Client: What is the target, and where is its site?

Consultant: It is the gamma and tau subunit of DNA polymerase III from Burkholderiaceae, possibly just one domain. The site combines the N-terminal loop with a nearby stretch of beta strand.

Client: Here are the starting sequences, numbered sequentially along each chain rather than by an antibody scheme.

Target: MPPLFTGEWPALAAQLPARGLAQQLAYQSELIEVAGRTLTVRVPLRQLADAATTDKLRQVLIEHFGGPVDLQVELGAVGTTAAAIAAEQAAQRQRAAEQAIADDPMMRTLIEEFGAQILPGTIRPVQ

Nanobody binder: QVQLVESGGGLVQAGGSLRLSCAASGRISSSGAMGWFRQAPGKEREFVAAIRLGSGTRYYADSVKGRFTISRDNAKNTVYLQMNSLKPEDTAVYYCAAKQSYSGLLTNPNDYDYWGQGTQVTVSS

Structure prediction before any mutation:
Amino acid sequence: MPPLFTGEWPALAAQLPARGLAQQLAYQSELIEVAGRTLTVRVPLRQLADAATTDKLRQVLIEHFGGPVDLQVELGAVGTTAAAIAAEQAAQRQRAAEQAIADDPMMRTLIEEFGAQILPGTIRPVQ
Amino acid sequence: QVQLVESGGGLVQAGGSLRLSCAASGRISSSGAMGWFRQAPGKEREFVAAIRLGSGTRYYADSVKGRFTISRDNAKNTVYLQMNSLKPEDTAVYYCAAKQSYSGLLTNPNDYDYWGQGTQVTVSS
């Protein structure tokens, strides 16, 4: 059988109807291996790797995929997770807000003054 | 343009081990993947294993789970397939393949852009 899942784990993790610690296990984990119907994820927090939490997320995955799923959890440093994507999205919103502020008070004033001073046909590259 | 060169095939008794290597000449995107397919006589080419080059996530067909391991050199242009506990049904030509795009299926040969010439693996009983 082919691997059960080959898509983006952070996107799937964010969509699963998991709750509590099972949701955090999905949200904070990185998918490191898929072998047939066995998924192995890595998490940075021991509290997320216990058997009860693993079993809850496994049941959610069984419902999602419509068949048997085995879920293995290991401890270790993680890279791209649903949590990391959410943090990057928050940083992007902050940068966009900062850019909008920079554009509003000074850029409008400069454009209005320069526009009133620019004569047709006189724009040249600065050398 | 990427060229793939496999090595490491051969004849081995059941229960034995082989290590396949695939060296890529040229750049494969970090959005891409490298993998292994195999084709036995009279059968279609089937997915064996793949690794996504950005995340390092490894993927295996169920038939090789626990026996085969895909890995990548830190230099990132060579992948390996360590094949342990070999069985006669593993006998096939093994092909290295690479894809530049994240999109498509890792398990579909038609979604791979580059192919090696293949290396024969024969497992005698």

Consultant: All structures and binding effects here are computed, not measured. Each variant edits the binder and is compared with the template, the best design so far. Initially, the binder's CDR2 and adjoining framework pair with target residues L31 to G36, while CDR2 and CDR3 meet the target's N-terminal loop.

Client: What does A33R do? This CDR1 alanine has no steady target contact.

Consultant: Predicted binding is much weaker, and no reliable pose emerges. The contacts do not explain why.

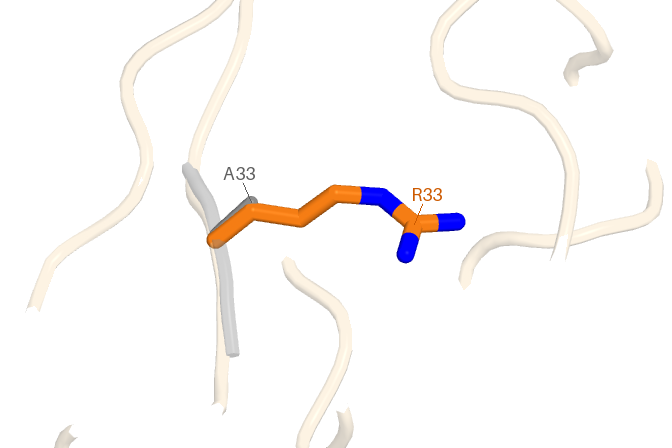
A33R overlaid on the template's pose, with old side chains gray, new ones orange and target residues blue in these close-ups, though none is near enough to draw here. Here and below, any dashes link polar atoms that lie close in one sampled model; the discussion ignores those that don't recur across predictions.

Client: And R52D/Y59N/T107H? R52 hydrogen-bonds to the target's T6 backbone, Y59 rests against target P3, T6 and V34, and T107 meets P3.

Consultant: This variant is predicted to bind far more weakly, with no dependable placement. Reversing a charge and removing an aromatic ring could both hurt, but their effects cannot be separated.

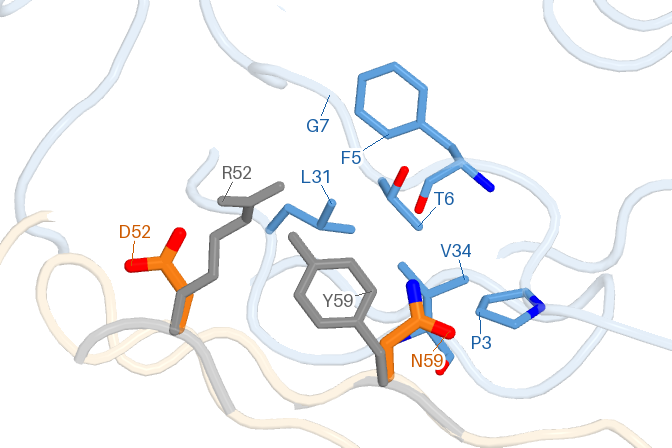
R52D and Y59N on the template's pose, near target P3, T6 and V34.

Client: What about L105T/L106F in CDR3? L105 only grazes target T6, while L106 packs against it.

Consultant: Predicted binding is stronger, so this becomes the template. T105 still grazes T6 and F106 packs there. The binder's R52 also gains a hydrogen bond to the target's G7 backbone and a salt bridge with E8. The pair may settle the loops into a better fit, though neither edit can be credited alone.

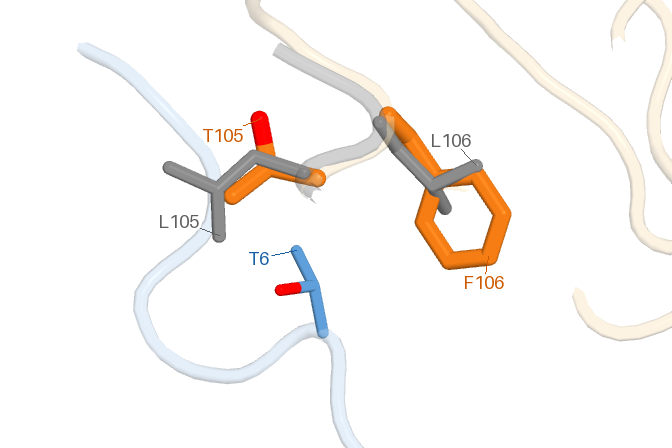
L105T and L106F beside target T6.

Client: How does R52V/G56M fare? R52 now holds target T6, G7 and E8, and G56 brushes I32.

Consultant: Much weaker binding is predicted, and the pose is uncertain. Valine cannot make arginine's polar contacts, and methionine may strain a turn suited to glycine.

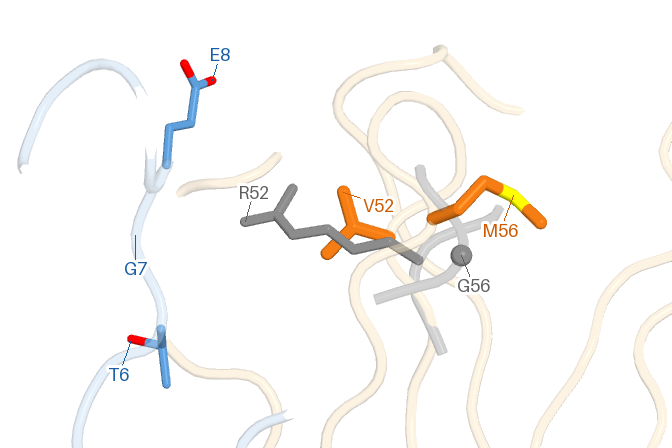
R52V and G56M with target T6, G7 and E8.

Client: Take R58K/Y59P. R58 pairs backbones with target I32 and V34 and forms a salt bridge with E33; Y59 covers P3, T6 and V34.

Consultant: Predicted binding weakens sharply, leaving no trustworthy pose. Lysine keeps the charge, but proline removes the aromatic ring and probably distorts the pairing strand.

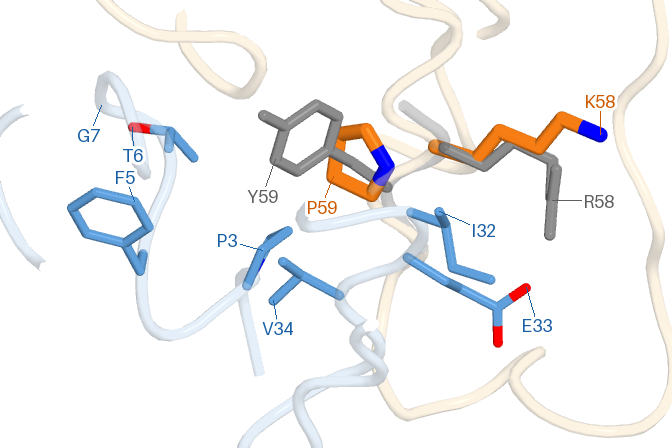
R58K and Y59P on the template's pose, near target P3, T6, E33 and V34.

Client: And T57Y/R58P/T107P? T57 hydrogen-bonds to the target's L31 backbone and packs against L31 and I32. R58 pairs with the target strand, and T107 touches P3.

Consultant: The prediction is far weaker binding, without a settled pose. Proline has no backbone NH to donate, so P58 plausibly breaks the pairing, though the other edits may contribute.

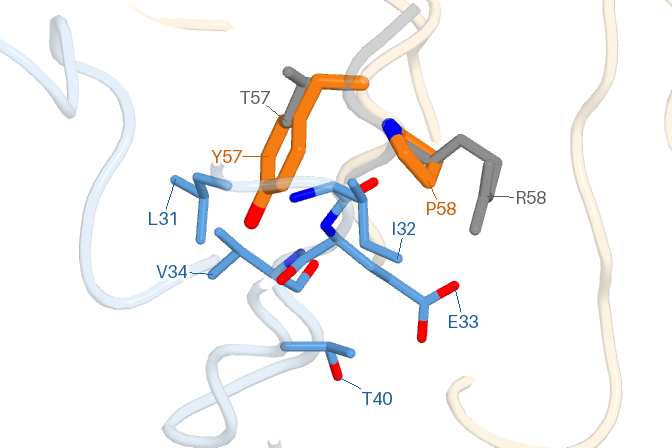
T57Y and R58P on the template's pose, near target L31 to V34.

Client: What does A33R do on the current template, where the alanine still has no steady partner?

Consultant: Binding is predicted to be weaker. R33 finds no steady partner either, and the binder's R52 loses its bonds to target G7 and E8. In this setting, the added arginine may disturb R52 through bulk or like charge.

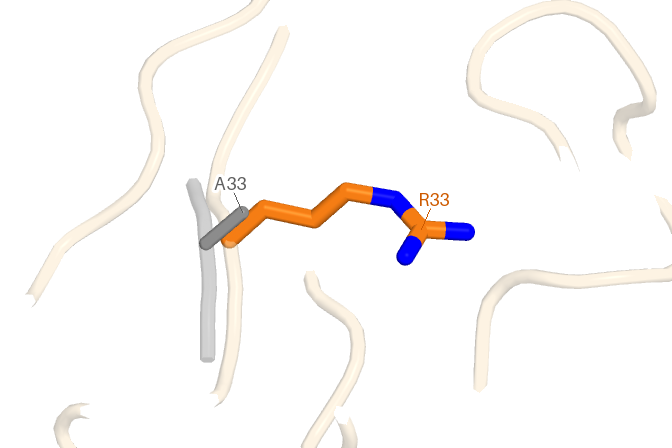
A33R, with no target residue close enough to draw.

Client: How about S55T/Y59P? S55 skims target E30, and Y59 lies against P3, T6 and V34.

Consultant: Predicted binding is again much weaker, with no clear pose. Both variants containing Y59P behave this way, which casts suspicion on the proline without isolating it.

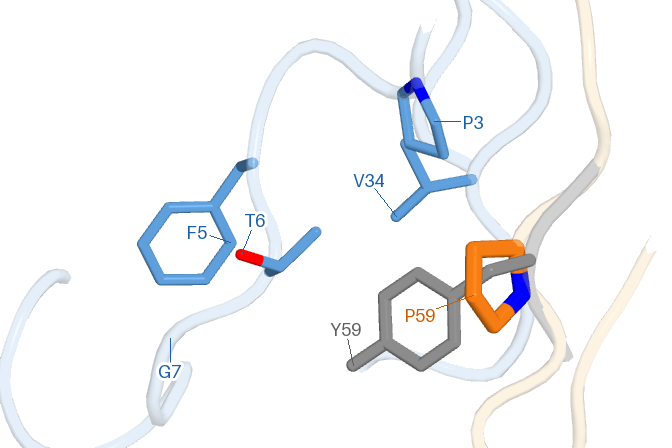
Y59P on the template's pose, near target P3, T6 and V34.

Client: What about T57S alone? The threonine bonds to the target's L31 backbone and packs against L31 and I32.

Consultant: It makes predicted binding far weaker. Serine keeps the hydrogen bond but loses both packing contacts. The side chains differ by just a methyl group, which probably supplies the nonpolar fit and may also help keep the strand extended.

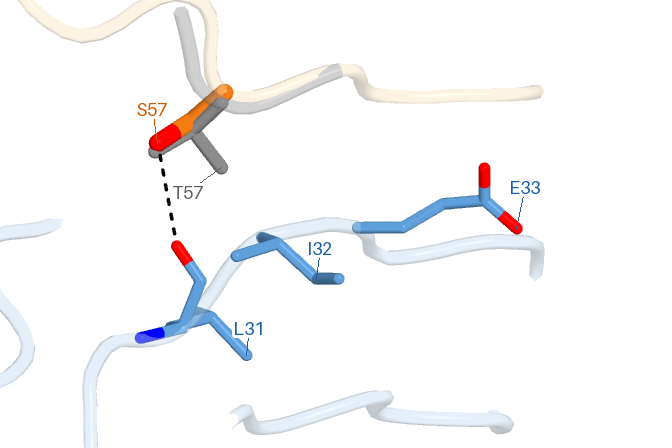
T57S beside target L31, I32 and E33.

Client: And T57A/R58K/Y59S? These three residues run along target L31 to V34, with Y59 also reaching P3 and T6.

Consultant: A large weakening is predicted, and the binder has no reliable position. Alanine and serine offer much less packing surface, a likely cause.

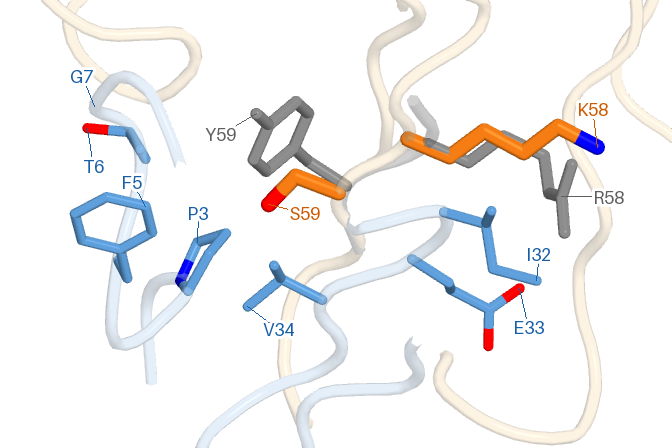
R58K and Y59S on the template's pose, near target P3, T6, E33 and V34.

Client: Consider G56N/R58L/Y102F. G56 brushes target I32, R58 pairs with the strand and bridges to E33, and Y102 now only grazes E8.

Consultant: Modelled binding is much weaker, and the pose is unresolved. Leucine cannot form the E33 salt bridge, but losing the glycine or the tyrosine hydroxyl could matter too.

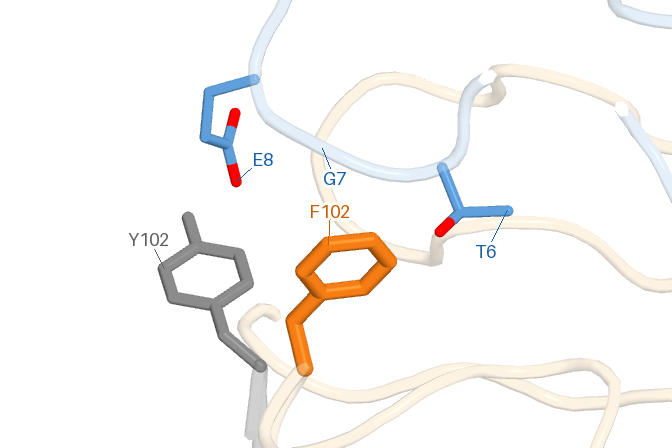
Y102F on the template's pose, near target T6, G7 and E8.

Client: What happens with R52S/R58N? These arginines form salt bridges with target E8 and E33 respectively, besides their backbone contacts.

Consultant: Predicted binding turns far weaker, with no convincing pose. Short, neutral side chains presumably leave both glutamates without their charged partners.

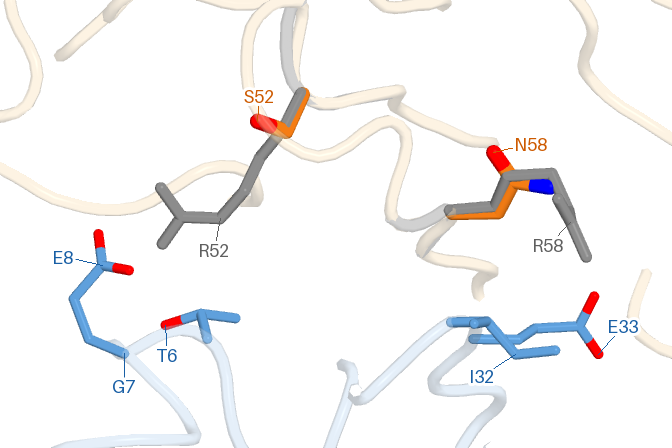
R52S and R58N on the template's pose, near target E8 and E33.

Client: And R52S/S55G/T57I? R52 holds target T6 to E8, S55 skims E30, and T57 meets L31 and I32.

Consultant: Here too, binding is expected to be much weaker, and the placement is doubtful. Isoleucine keeps threonine's branching but lacks its hydroxyl. Every replacement of R52 has fared poorly, though always alongside other edits.

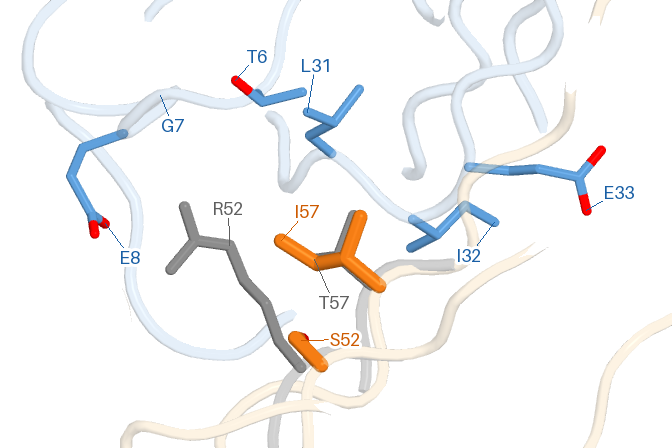
R52S and T57I with target T6, E8, L31 and I32.

Client: What does Y102R do? The tyrosine makes only glancing contact with target E8.

Consultant: Stronger binding is predicted, and this variant becomes the template. R102 forms a salt bridge with E8. A long, positive side chain apparently suits that glutamate better than a neutral ring.

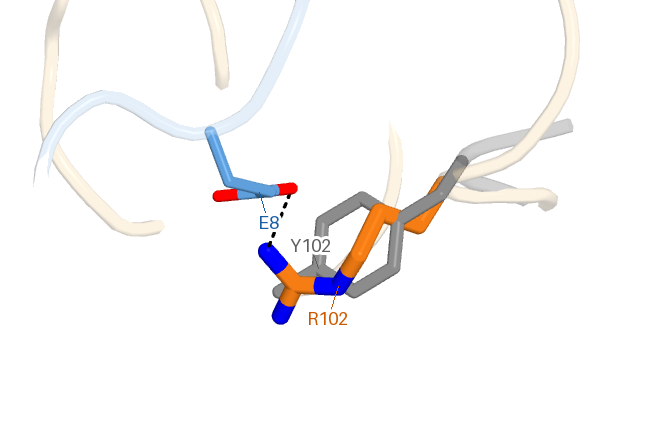
Y102R beside target E8.

Client: How about A33R/Y59W/T107V? A33 has no steady contact, Y59 packs against target P3, T6 and V34, and T107 against P3.

Consultant: Predicted binding is stronger, so all three edits carry forward. W59 keeps the tyrosine's packing and adds a hydrogen bond to the target's F5 backbone. V107 meets both P2 and P3, and R33 grazes E8. Meanwhile, R52 loses its bonds to target T6 and G7, and T57 stops packing against L31.

The larger ring and more hydrophobic valine probably outweigh those losses, but no edit is isolated. Given its earlier results alone, R33 may be merely tolerated.

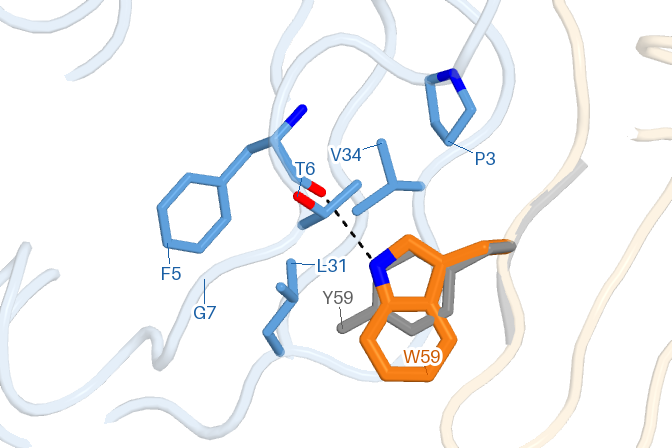
Y59W near target P3, F5, T6 and V34.

Client: Which design is best overall?

Consultant: This one, carrying A33R/Y59W/Y102R/L105T/L106F/T107V. Its predicted binding is far stronger than the starting design's, and its interface is modelled with confidence.

Final sequence: QVQLVESGGGLVQAGGSLRLSCAASGRISSSGRMGWFRQAPGKEREFVAAIRLGSGTRWYADSVKGRFTISRDNAKNTVYLQMNSLKPEDTAVYYCAAKQSRSGTFVNPNDYDYWGQGTQVTVSS

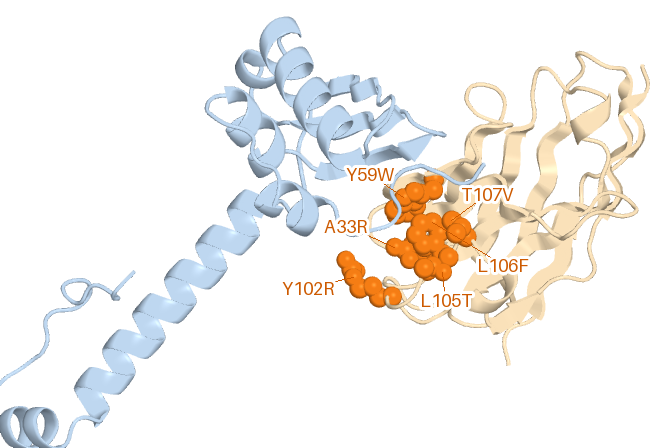
The final complex, with the target pale blue, the binder pale orange and side chains that differ from the start as orange spheres.

Client: So what does this target want from a binder?

Consultant: The predictions favor an intact strand through binder positions 57 to 60, with R58 and Y60 pairing backbones with target I32, V34 and G36. Position 57 suits threonine, which offers both a hydrogen bond and packing. The target's glutamates favor arginines: R58 for E33, and R52 and R102 for E8.

The target's P2, P3 and T6 suit nonpolar cover from a large aromatic at binder position 59, along with F47, F106 and V107. At the edge, the binder's D62 meets target M1, and K65 meets A35 and T38.

The predictions argue against trimming T57 to serine and adding A33R alone. Less directly, since these edits come in combinations, they also argue against prolines in the pairing strand, small residues at 59, and replacing R52 or R58.